# Fitting a nanobody to a DUF1659 domain-containing protein

A leucine at the end of a helix was the most distinctive residue of the site, lying among aromatic and aliphatic side chains of the starting nanobody. It belonged to the target, a DUF1659 domain-containing protein from Alkalibacillus. All structures and binding outcomes described here were computed, and none was measured in an experiment.

Target sequence: MAQKIDSQLQLIYQTGVDGEGNSVFKTQRYNNVKPEATNDQVMTVAQALSNLCDHALSEAVRQDDTLLVGDQN

Starting nanobody: QVQLQESGGGLVQPGGSLRLSCAASGRIGSTHINSWFRQAPGKEREFVAVANFHEGFWFYADSVQGRFTVSRDDAKNTVYLQMNSLKPEDTAVYYCAIADEEHGGEYERYWGQGTQVTVSS

Numbering runs sequentially along each chain and follows no antibody scheme. Target residues are always identified as such; all other residues, and all edits, belong to the nanobody.

That leucine, target Leu52, was surrounded by the nanobody's Phe37, Ala97, Arg109 and Trp111. Along the same helix, Ile33 and Ala99 met target Ala48, while Phe47 and Val50 met target Leu49. Phe57 and Phe59 both rested on target Val45, and Tyr60 and Asp62 hydrogen-bonded to a neighbouring loop. In each round, a script applied edits to the best design so far, called the baseline.

## Round 1: p.Phe59Tyr and p.Tyr107Ser

With p.Phe59Tyr and p.Tyr107Ser, computed binding went down. Phe59 in CDR2 had lain against target Tyr30, Val33 and Val45, and Tyr107 in CDR3 against target Ala48 and Asn51. A hydroxyl may have suited the first, nonpolar patch poorly, and serine offered less surface, but the variant could not be placed reliably. The starting design remained the baseline.

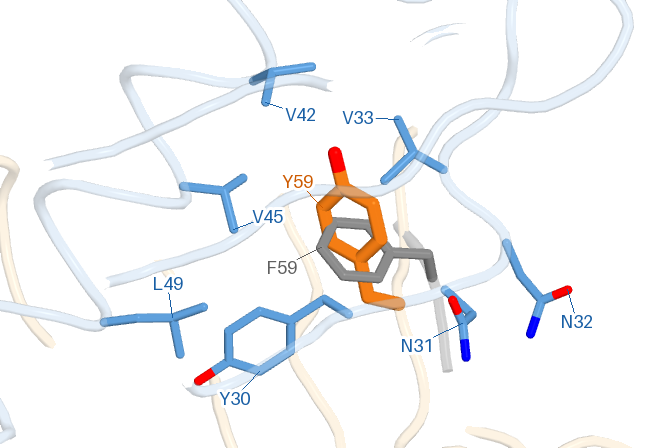
The p.Phe59Tyr edit near target Tyr30, Val33 and Val45, with the old side chain gray, the new one orange and target residues blue. Only one of the repeated predictions is pictured each time, with dashes for its possible hydrogen bonds; some don't hold up in repeat predictions, and the text doesn't count them.

## Round 2: p.Phe59Thr and p.Arg109Leu

The pair p.Phe59Thr and p.Arg109Leu was predicted to be harmful. Arg109 in CDR3 had formed a salt bridge with target Asp54 and hydrogen bonds to the target backbone at Asn51 and Cys53. A leucine side chain could supply neither, and threonine lacked the ring of Phe59. With the variant's position uncertain, either loss could have mattered.

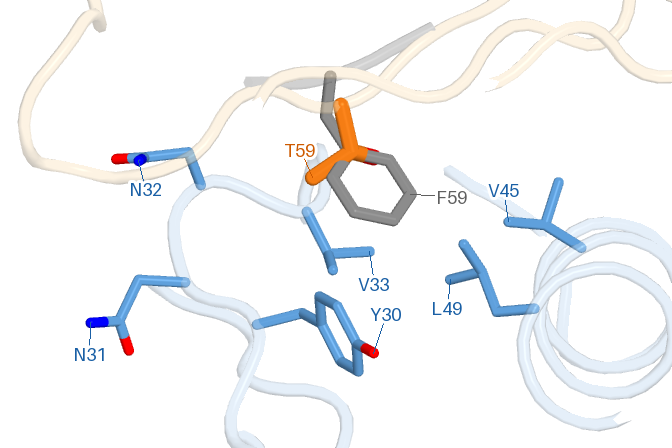
The p.Phe59Thr edit, overlaid on the earlier pose, near target Tyr30, Val33 and Val45.

## Round 3: p.Gly56Ser and p.Tyr107Arg

After p.Gly56Ser and p.Tyr107Arg, the modelled interaction became much stronger, and both edits entered the baseline. The contacts did not readily explain why. Position 56 in CDR2 had no consistent partner before or after. Arg107 still touched target Asn51 but lost tyrosine's backbone hydrogen bond there and its contact with target Ala48. Elsewhere, Phe57 reached target Val33 and Glu101 reached target Thr44, suggesting that the loops had settled differently.

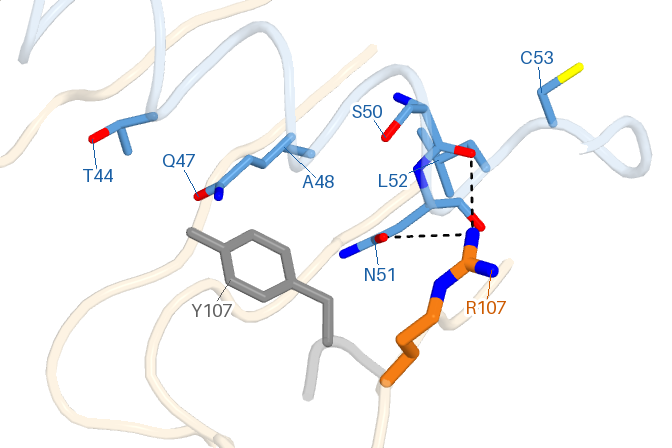
The p.Tyr107Arg edit beside target Ala48, Ser50 and Asn51.

## Round 4: p.Phe57Arg, p.His103Arg and p.Arg109Lys

The variant carrying p.Phe57Arg, p.His103Arg and p.Arg109Lys was expected to be a much weaker binder. Phe57 in CDR2 had covered target Val33, Ala37, Gln41, Val42 and Val45, a largely hydrophobic surface where a charge was probably costly. Lysine kept the charge of Arg109 with less hydrogen-bonding capacity, and His103 had lacked a steady partner. No dependable pose emerged to separate these effects.

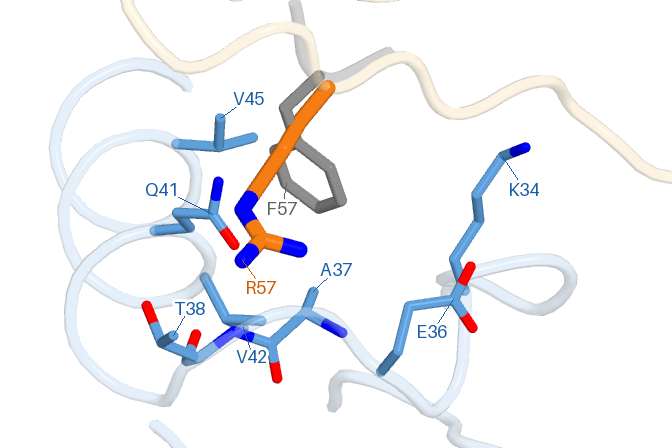
The p.Phe57Arg edit, overlaid on the earlier pose, near target Ala37, Gln41, Val42 and Val45.

## Round 5: p.Val50Met, p.Asn52Gly and p.Phe59Asn

Together, p.Val50Met, p.Asn52Gly and p.Phe59Asn sent computed binding sharply down. Within CDR2, Val50 had fitted against target Val45 and Leu49, whereas Asn52 had only grazed the helix. The new arrangement was uncertain, but crowding by methionine, a loop loosened by glycine and a polar amide replacing Phe59 were all plausible costs.

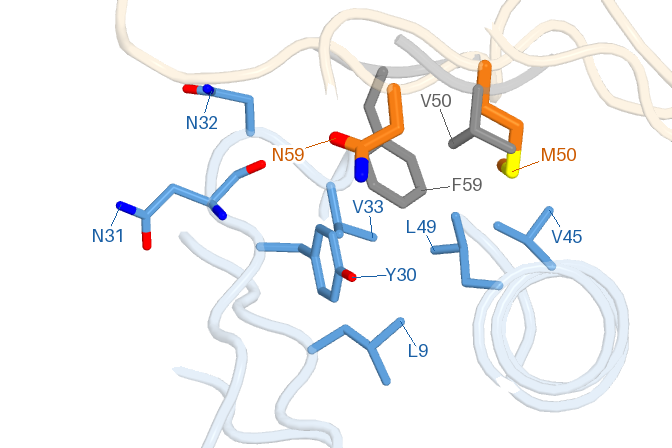
The p.Phe59Asn and p.Val50Met edits, overlaid on the earlier pose, near target Tyr30, Val45 and Leu49.

## Round 6: p.Phe59Tyr and p.Arg107Thr

Combining p.Phe59Tyr with p.Arg107Thr made the modelled interaction much weaker and left the pose unresolved. Tyrosine at 59 had now accompanied a setback twice, consistent with a patch that disfavoured its hydroxyl. It was never tested alone, however, and the short threonine may have given up arginine's contact with target Asn51.

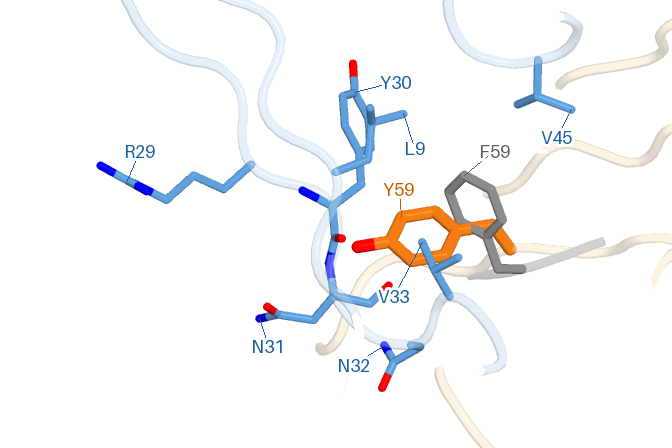
The p.Phe59Tyr edit, overlaid on the earlier pose, near target Tyr30, Asn32 and Val33.

## Round 7: p.Ser35Gly and p.Phe57Trp

The edits p.Ser35Gly and p.Phe57Trp were predicted to be very harmful. Ser35 in CDR1 had brushed target Leu49 and Leu52, and glycine left no side chain to offer them. Tryptophan may have been too bulky for the place Phe57 held beside target Val42 and Val45, although no trustworthy structure showed this.

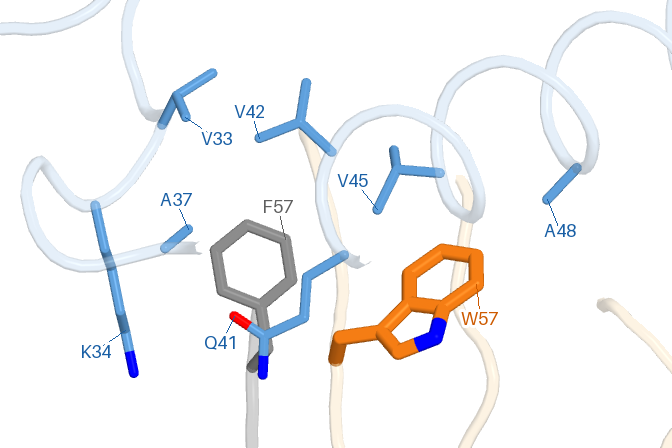
The p.Phe57Trp edit among target Val33, Ala37, Val42 and Val45.

## Round 8: p.Ser35Val, p.Phe57Met and p.Glu102Ser

With p.Ser35Val, p.Phe57Met and p.Glu102Ser, computed binding went up, and all three were carried forward. Val35 nestled against target Leu49 and Leu52, plausibly filling a hydrophobic gap left by serine. The flexible Met57 lay on target Lys34, Ala37 and Val42, and Ser102 in CDR3 made faint new contact with target Gln47. Trp58 also gained target Lys34, and Phe59 gained target Asn32. No single edit could be credited.

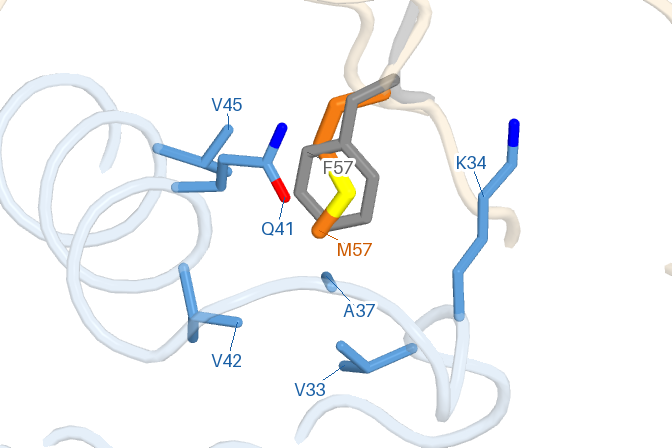
The p.Phe57Met edit beside target Lys34, Ala37 and Val42.

## Round 9: p.Ile33Leu and p.Glu55Tyr

Introducing p.Ile33Leu and p.Glu55Tyr gave what was expected to be a far weaker binder. Both residues nevertheless gained contacts: Leu33 in CDR1 added target Val45 and Leu49, and Tyr55 in CDR2 leaned on target Gln41 and Thr44. Meanwhile Phe47 lost target Leu49, Val50 lost target Val45 and Trp58 lost target Lys34. The new packing apparently displaced a better fit.

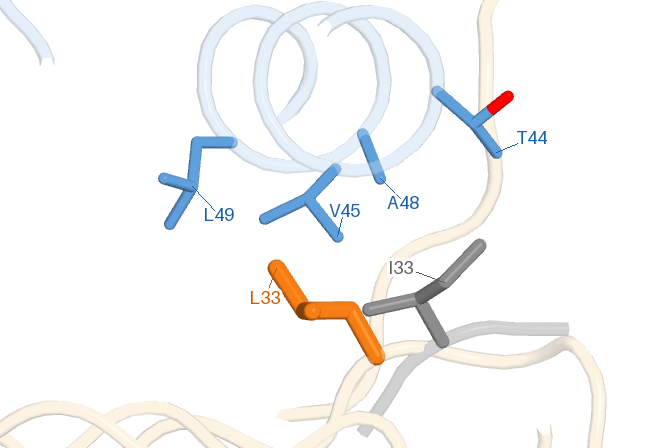
The p.Ile33Leu edit beside target Val45, Ala48 and Leu49.

## Round 10: p.Trp58Tyr, p.His103Tyr and p.Arg107Thr

Under p.Trp58Tyr, p.His103Tyr and p.Arg107Thr, the modelled interaction weakened greatly. In the baseline, Trp58 lay against target Lys34, Arg107 both touched and hydrogen-bonded to target Asn51, and His103 had no regular contact. Smaller side chains at 58 and 107 might have fallen short of those partners, but the variant had no well-defined pose.

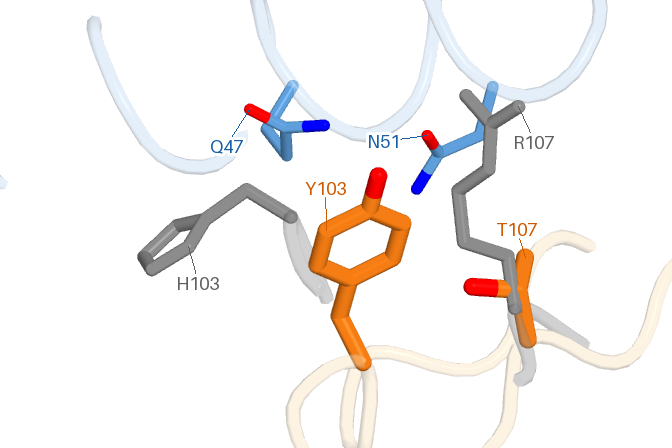
The p.Arg107Thr and p.His103Tyr edits with target Gln47 and Asn51.

## Round 11: p.Phe59Asp and p.Asp100Gln

Following p.Phe59Asp and p.Asp100Gln, computed binding fell steeply. Asp59 kept target Tyr30 and Asn32 but lost target Val33 and Val45, as might be expected of a short carboxylate facing hydrocarbon. Phe47 and Val50 also lost their packing against the helix. Gains elsewhere, including a backbone hydrogen bond between Gln100 in CDR3 and target Asn51, did not compensate.

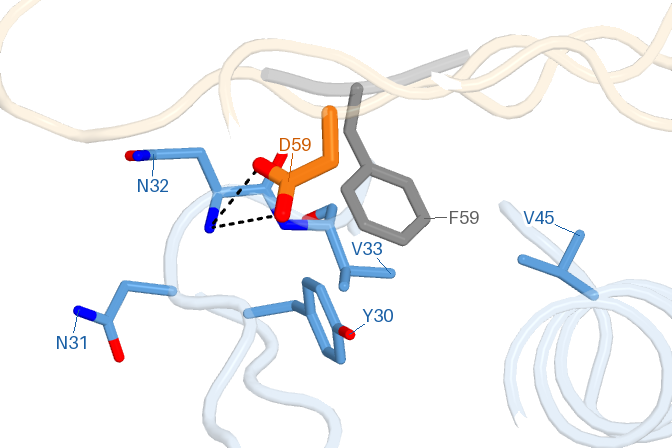
The p.Phe59Asp edit among target Tyr30, Asn32, Val33 and Val45.

## Round 12: p.Ala99Gly and p.Asp100Glu

The CDR3 edits p.Ala99Gly and p.Asp100Glu were predicted to be harmful. Ala99 had sat against target Ala48 and Leu52, whereas glycine only skimmed the former. Glu100, like the aspartate before it, hardly engaged the target. Removing a well-placed methyl group was the simplest explanation, although the pair was not separated.

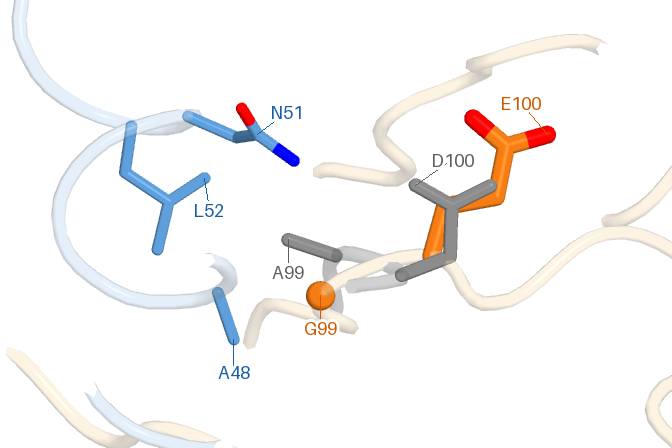
The p.Ala99Gly and p.Asp100Glu edits beside target Ala48, Asn51 and Leu52.

## Round 13: p.Ile33Leu, p.Ser56Glu and p.Arg107Asn

A design with p.Ile33Leu, p.Ser56Glu and p.Arg107Asn was expected to bind much more weakly. Each replaced residue had a partner: Ile33 touched target Ala48, Ser56 by now shared a backbone hydrogen bond with target Lys34, and Arg107 held target Asn51. Altered branching, added charge or shorter reach could have disturbed these, but the predicted complex was too uncertain to tell.

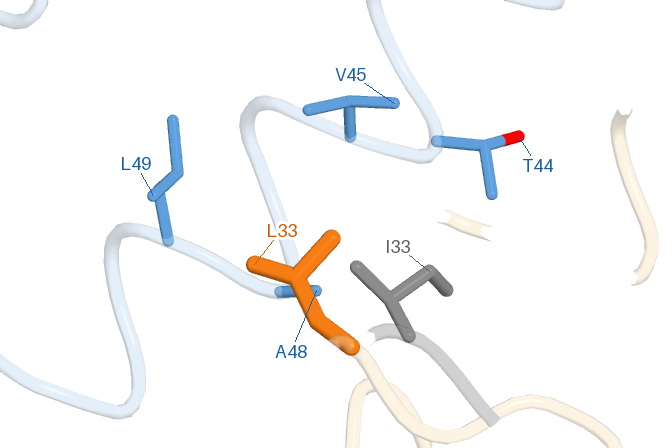
The p.Ile33Leu edit near target Thr44, Val45, Ala48 and Leu49.

## Round 14: p.Val50Ile, p.Ser102Tyr and p.Arg107His

The set p.Val50Ile, p.Ser102Tyr and p.Arg107His lowered computed binding greatly. The larger Ile50 exchanged target Val45 for target Tyr30, Tyr102 found no lasting partner, and His107 touched target Asn51 without hydrogen-bonding to it. Framework residue Glu44 lost a salt bridge with target Lys26, Phe47 lost target Leu49 and Trp58 lost target Lys34. Such scattered losses suggested a shift across the interface.

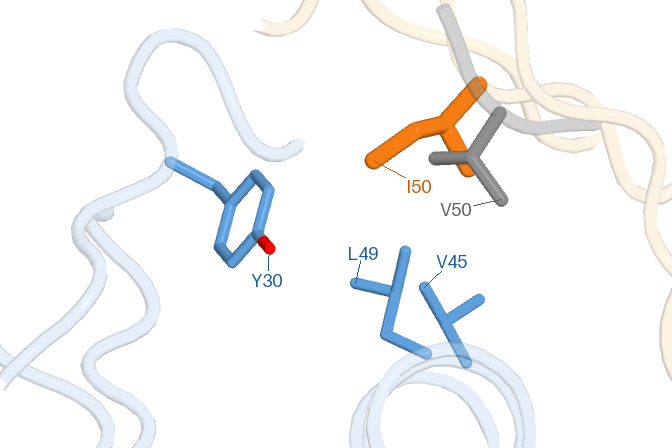
The p.Val50Ile edit among target Tyr30, Val45 and Leu49.

## Round 15: p.Ser56Val and p.Trp58Tyr

With p.Ser56Val and p.Trp58Tyr, the modelled interaction became far weaker. Both CDR2 positions loosened their hold on target Lys34: the backbone hydrogen bond at 56 disappeared, and Tyr58 scarcely reached the lysine. Branched valine may have changed the loop's shape, while tyrosine offered a smaller face than tryptophan. Phe47 and Val50 also parted from target Leu49.

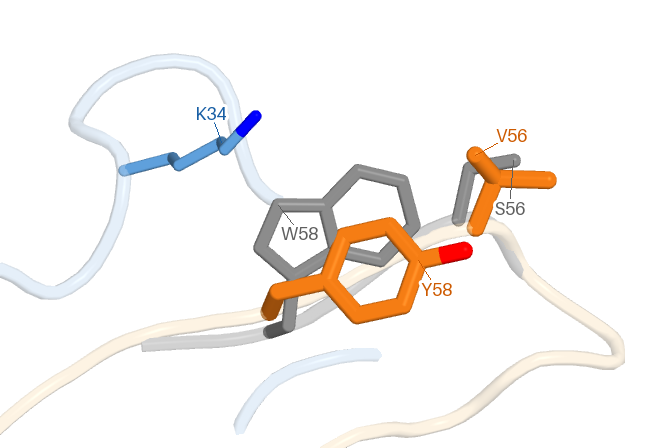
The p.Trp58Tyr and p.Ser56Val edits beside target Lys34.

## Round 16: p.Trp58Gln, p.Ala99Met and p.Asp100Met

In combination, p.Trp58Gln, p.Ala99Met and p.Asp100Met were predicted to be strongly harmful. Gln58 made only marginal contact with target Lys34. Met99 kept alanine's partners and added target Asn51, but Met100 had no stable contact and Glu101 left target Thr44. The missing indole, or extra bulk displacing CDR3, could have been responsible.

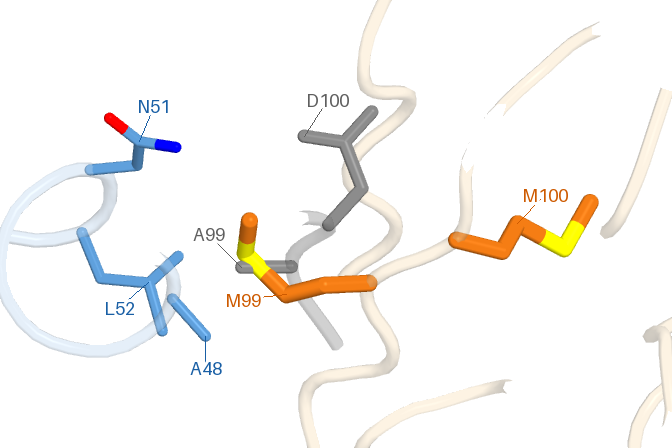
The p.Ala99Met and p.Asp100Met edits near target Ala48, Asn51 and Leu52.

## Round 17: p.Asp100Trp and p.Glu101Arg

The pair p.Asp100Trp and p.Glu101Arg was predicted to be helpful and joined the baseline. Glu101 had simply rested on target Thr44. Arg101 formed a salt bridge with target Asp40, and both packed against and hydrogen-bonded to target Thr44 and Gln47. A long cation plausibly suited this acidic, polar stretch, although its effect was not isolated. Backbone hydrogen bonds also linked Trp100 to target Asn51, Ser102 to target Gln47 and Arg107 to target Cys53. One possible cost was that Glu55 now lay near the like charge of target Asp40.

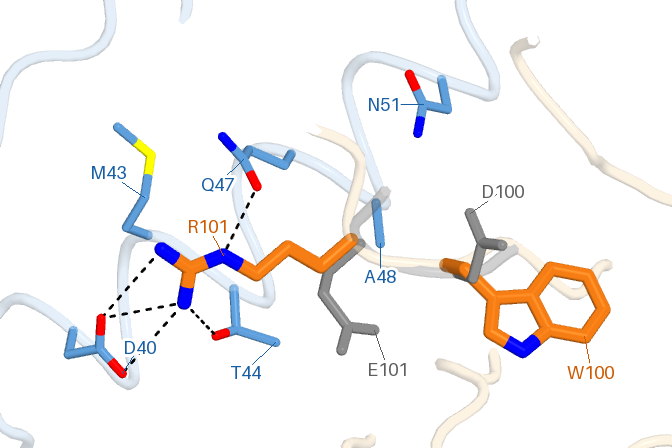
The p.Glu101Arg and p.Asp100Trp edits beside target Asp40, Thr44, Gln47 and Asn51.

## Round 18: p.Val50Ala and p.Arg109Ser

After p.Val50Ala and p.Arg109Ser, computed binding dropped markedly. Ala50 lost target Val45 and barely reached target Leu49, from which Val35 and Phe47 also withdrew. Ser109 retained neither the salt bridge with target Asp54 nor the hydrogen bond to the backbone of target Asn51. Both replacements appeared too short for their sites, and neither was kept.

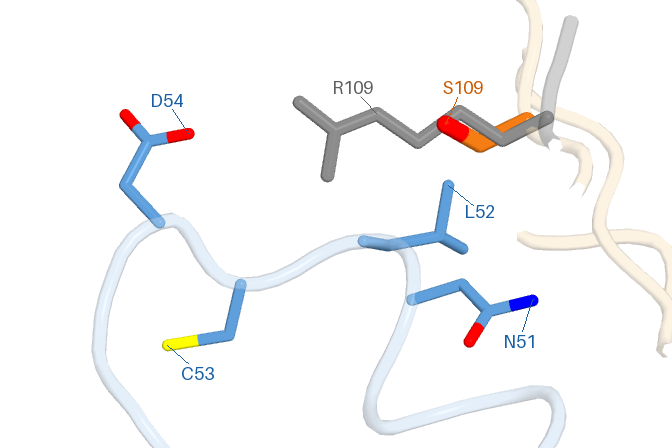
The p.Arg109Ser edit beside target Asn51, Leu52, Cys53 and Asp54.

## The resulting nanobody

The best design was the baseline from round 17, expected to be a much stronger binder than the starting nanobody. It carried p.Ser35Val, p.Gly56Ser, p.Phe57Met, p.Asp100Trp, p.Glu101Arg, p.Glu102Ser and p.Tyr107Arg.

Final sequence: QVQLQESGGGLVQPGGSLRLSCAASGRIGSTHINVWFRQAPGKEREFVAVANFHESMWFYADSVQGRFTVSRDDAKNTVYLQMNSLKPEDTAVYYCAIAWRSHGGERERYWGQGTQVTVSS

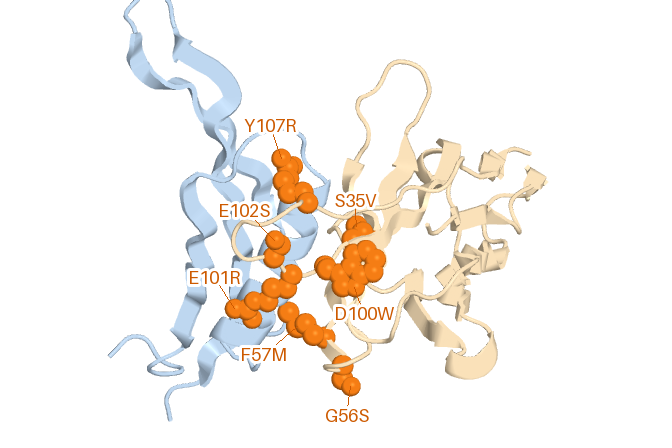
The final complex, with the target pale blue, the nanobody pale orange and side chains differing from the start shown as orange spheres.

## What the target wanted from a binder

Because edits always came in groups, preferences at single positions remained inferences. The predictions favoured closely fitted hydrophobic cover over target Val45, Ala48, Leu49 and Leu52. The nanobody supplied it with aliphatic Ile33, Val35, Val50, Ala97 and Ala99, alongside framework aromatics Phe37, Phe47 and Trp111. Beside the helix, they favoured phenylalanine at 59 against target Tyr30 and Val33, and Ser56, Met57 and Trp58 around target Lys34.

At the polar rim, the predictions favoured arginines in CDR3: at 101 for target Asp40, Thr44 and Gln47, at 107 for target Asn51 and the nearby backbone, and at 109 for target Asp54.

They disfavoured designs with a more polar residue at 59, arginine or tryptophan at 57, leucine at 33, a smaller residue at 58, shorter side chains at 107 or 109, or a size change in either direction at 50 or 99. Added contacts were a poor guide when existing packing suffered: every variant seen to separate Phe47 from target Leu49 was predicted to bind far more weakly, whatever it gained elsewhere.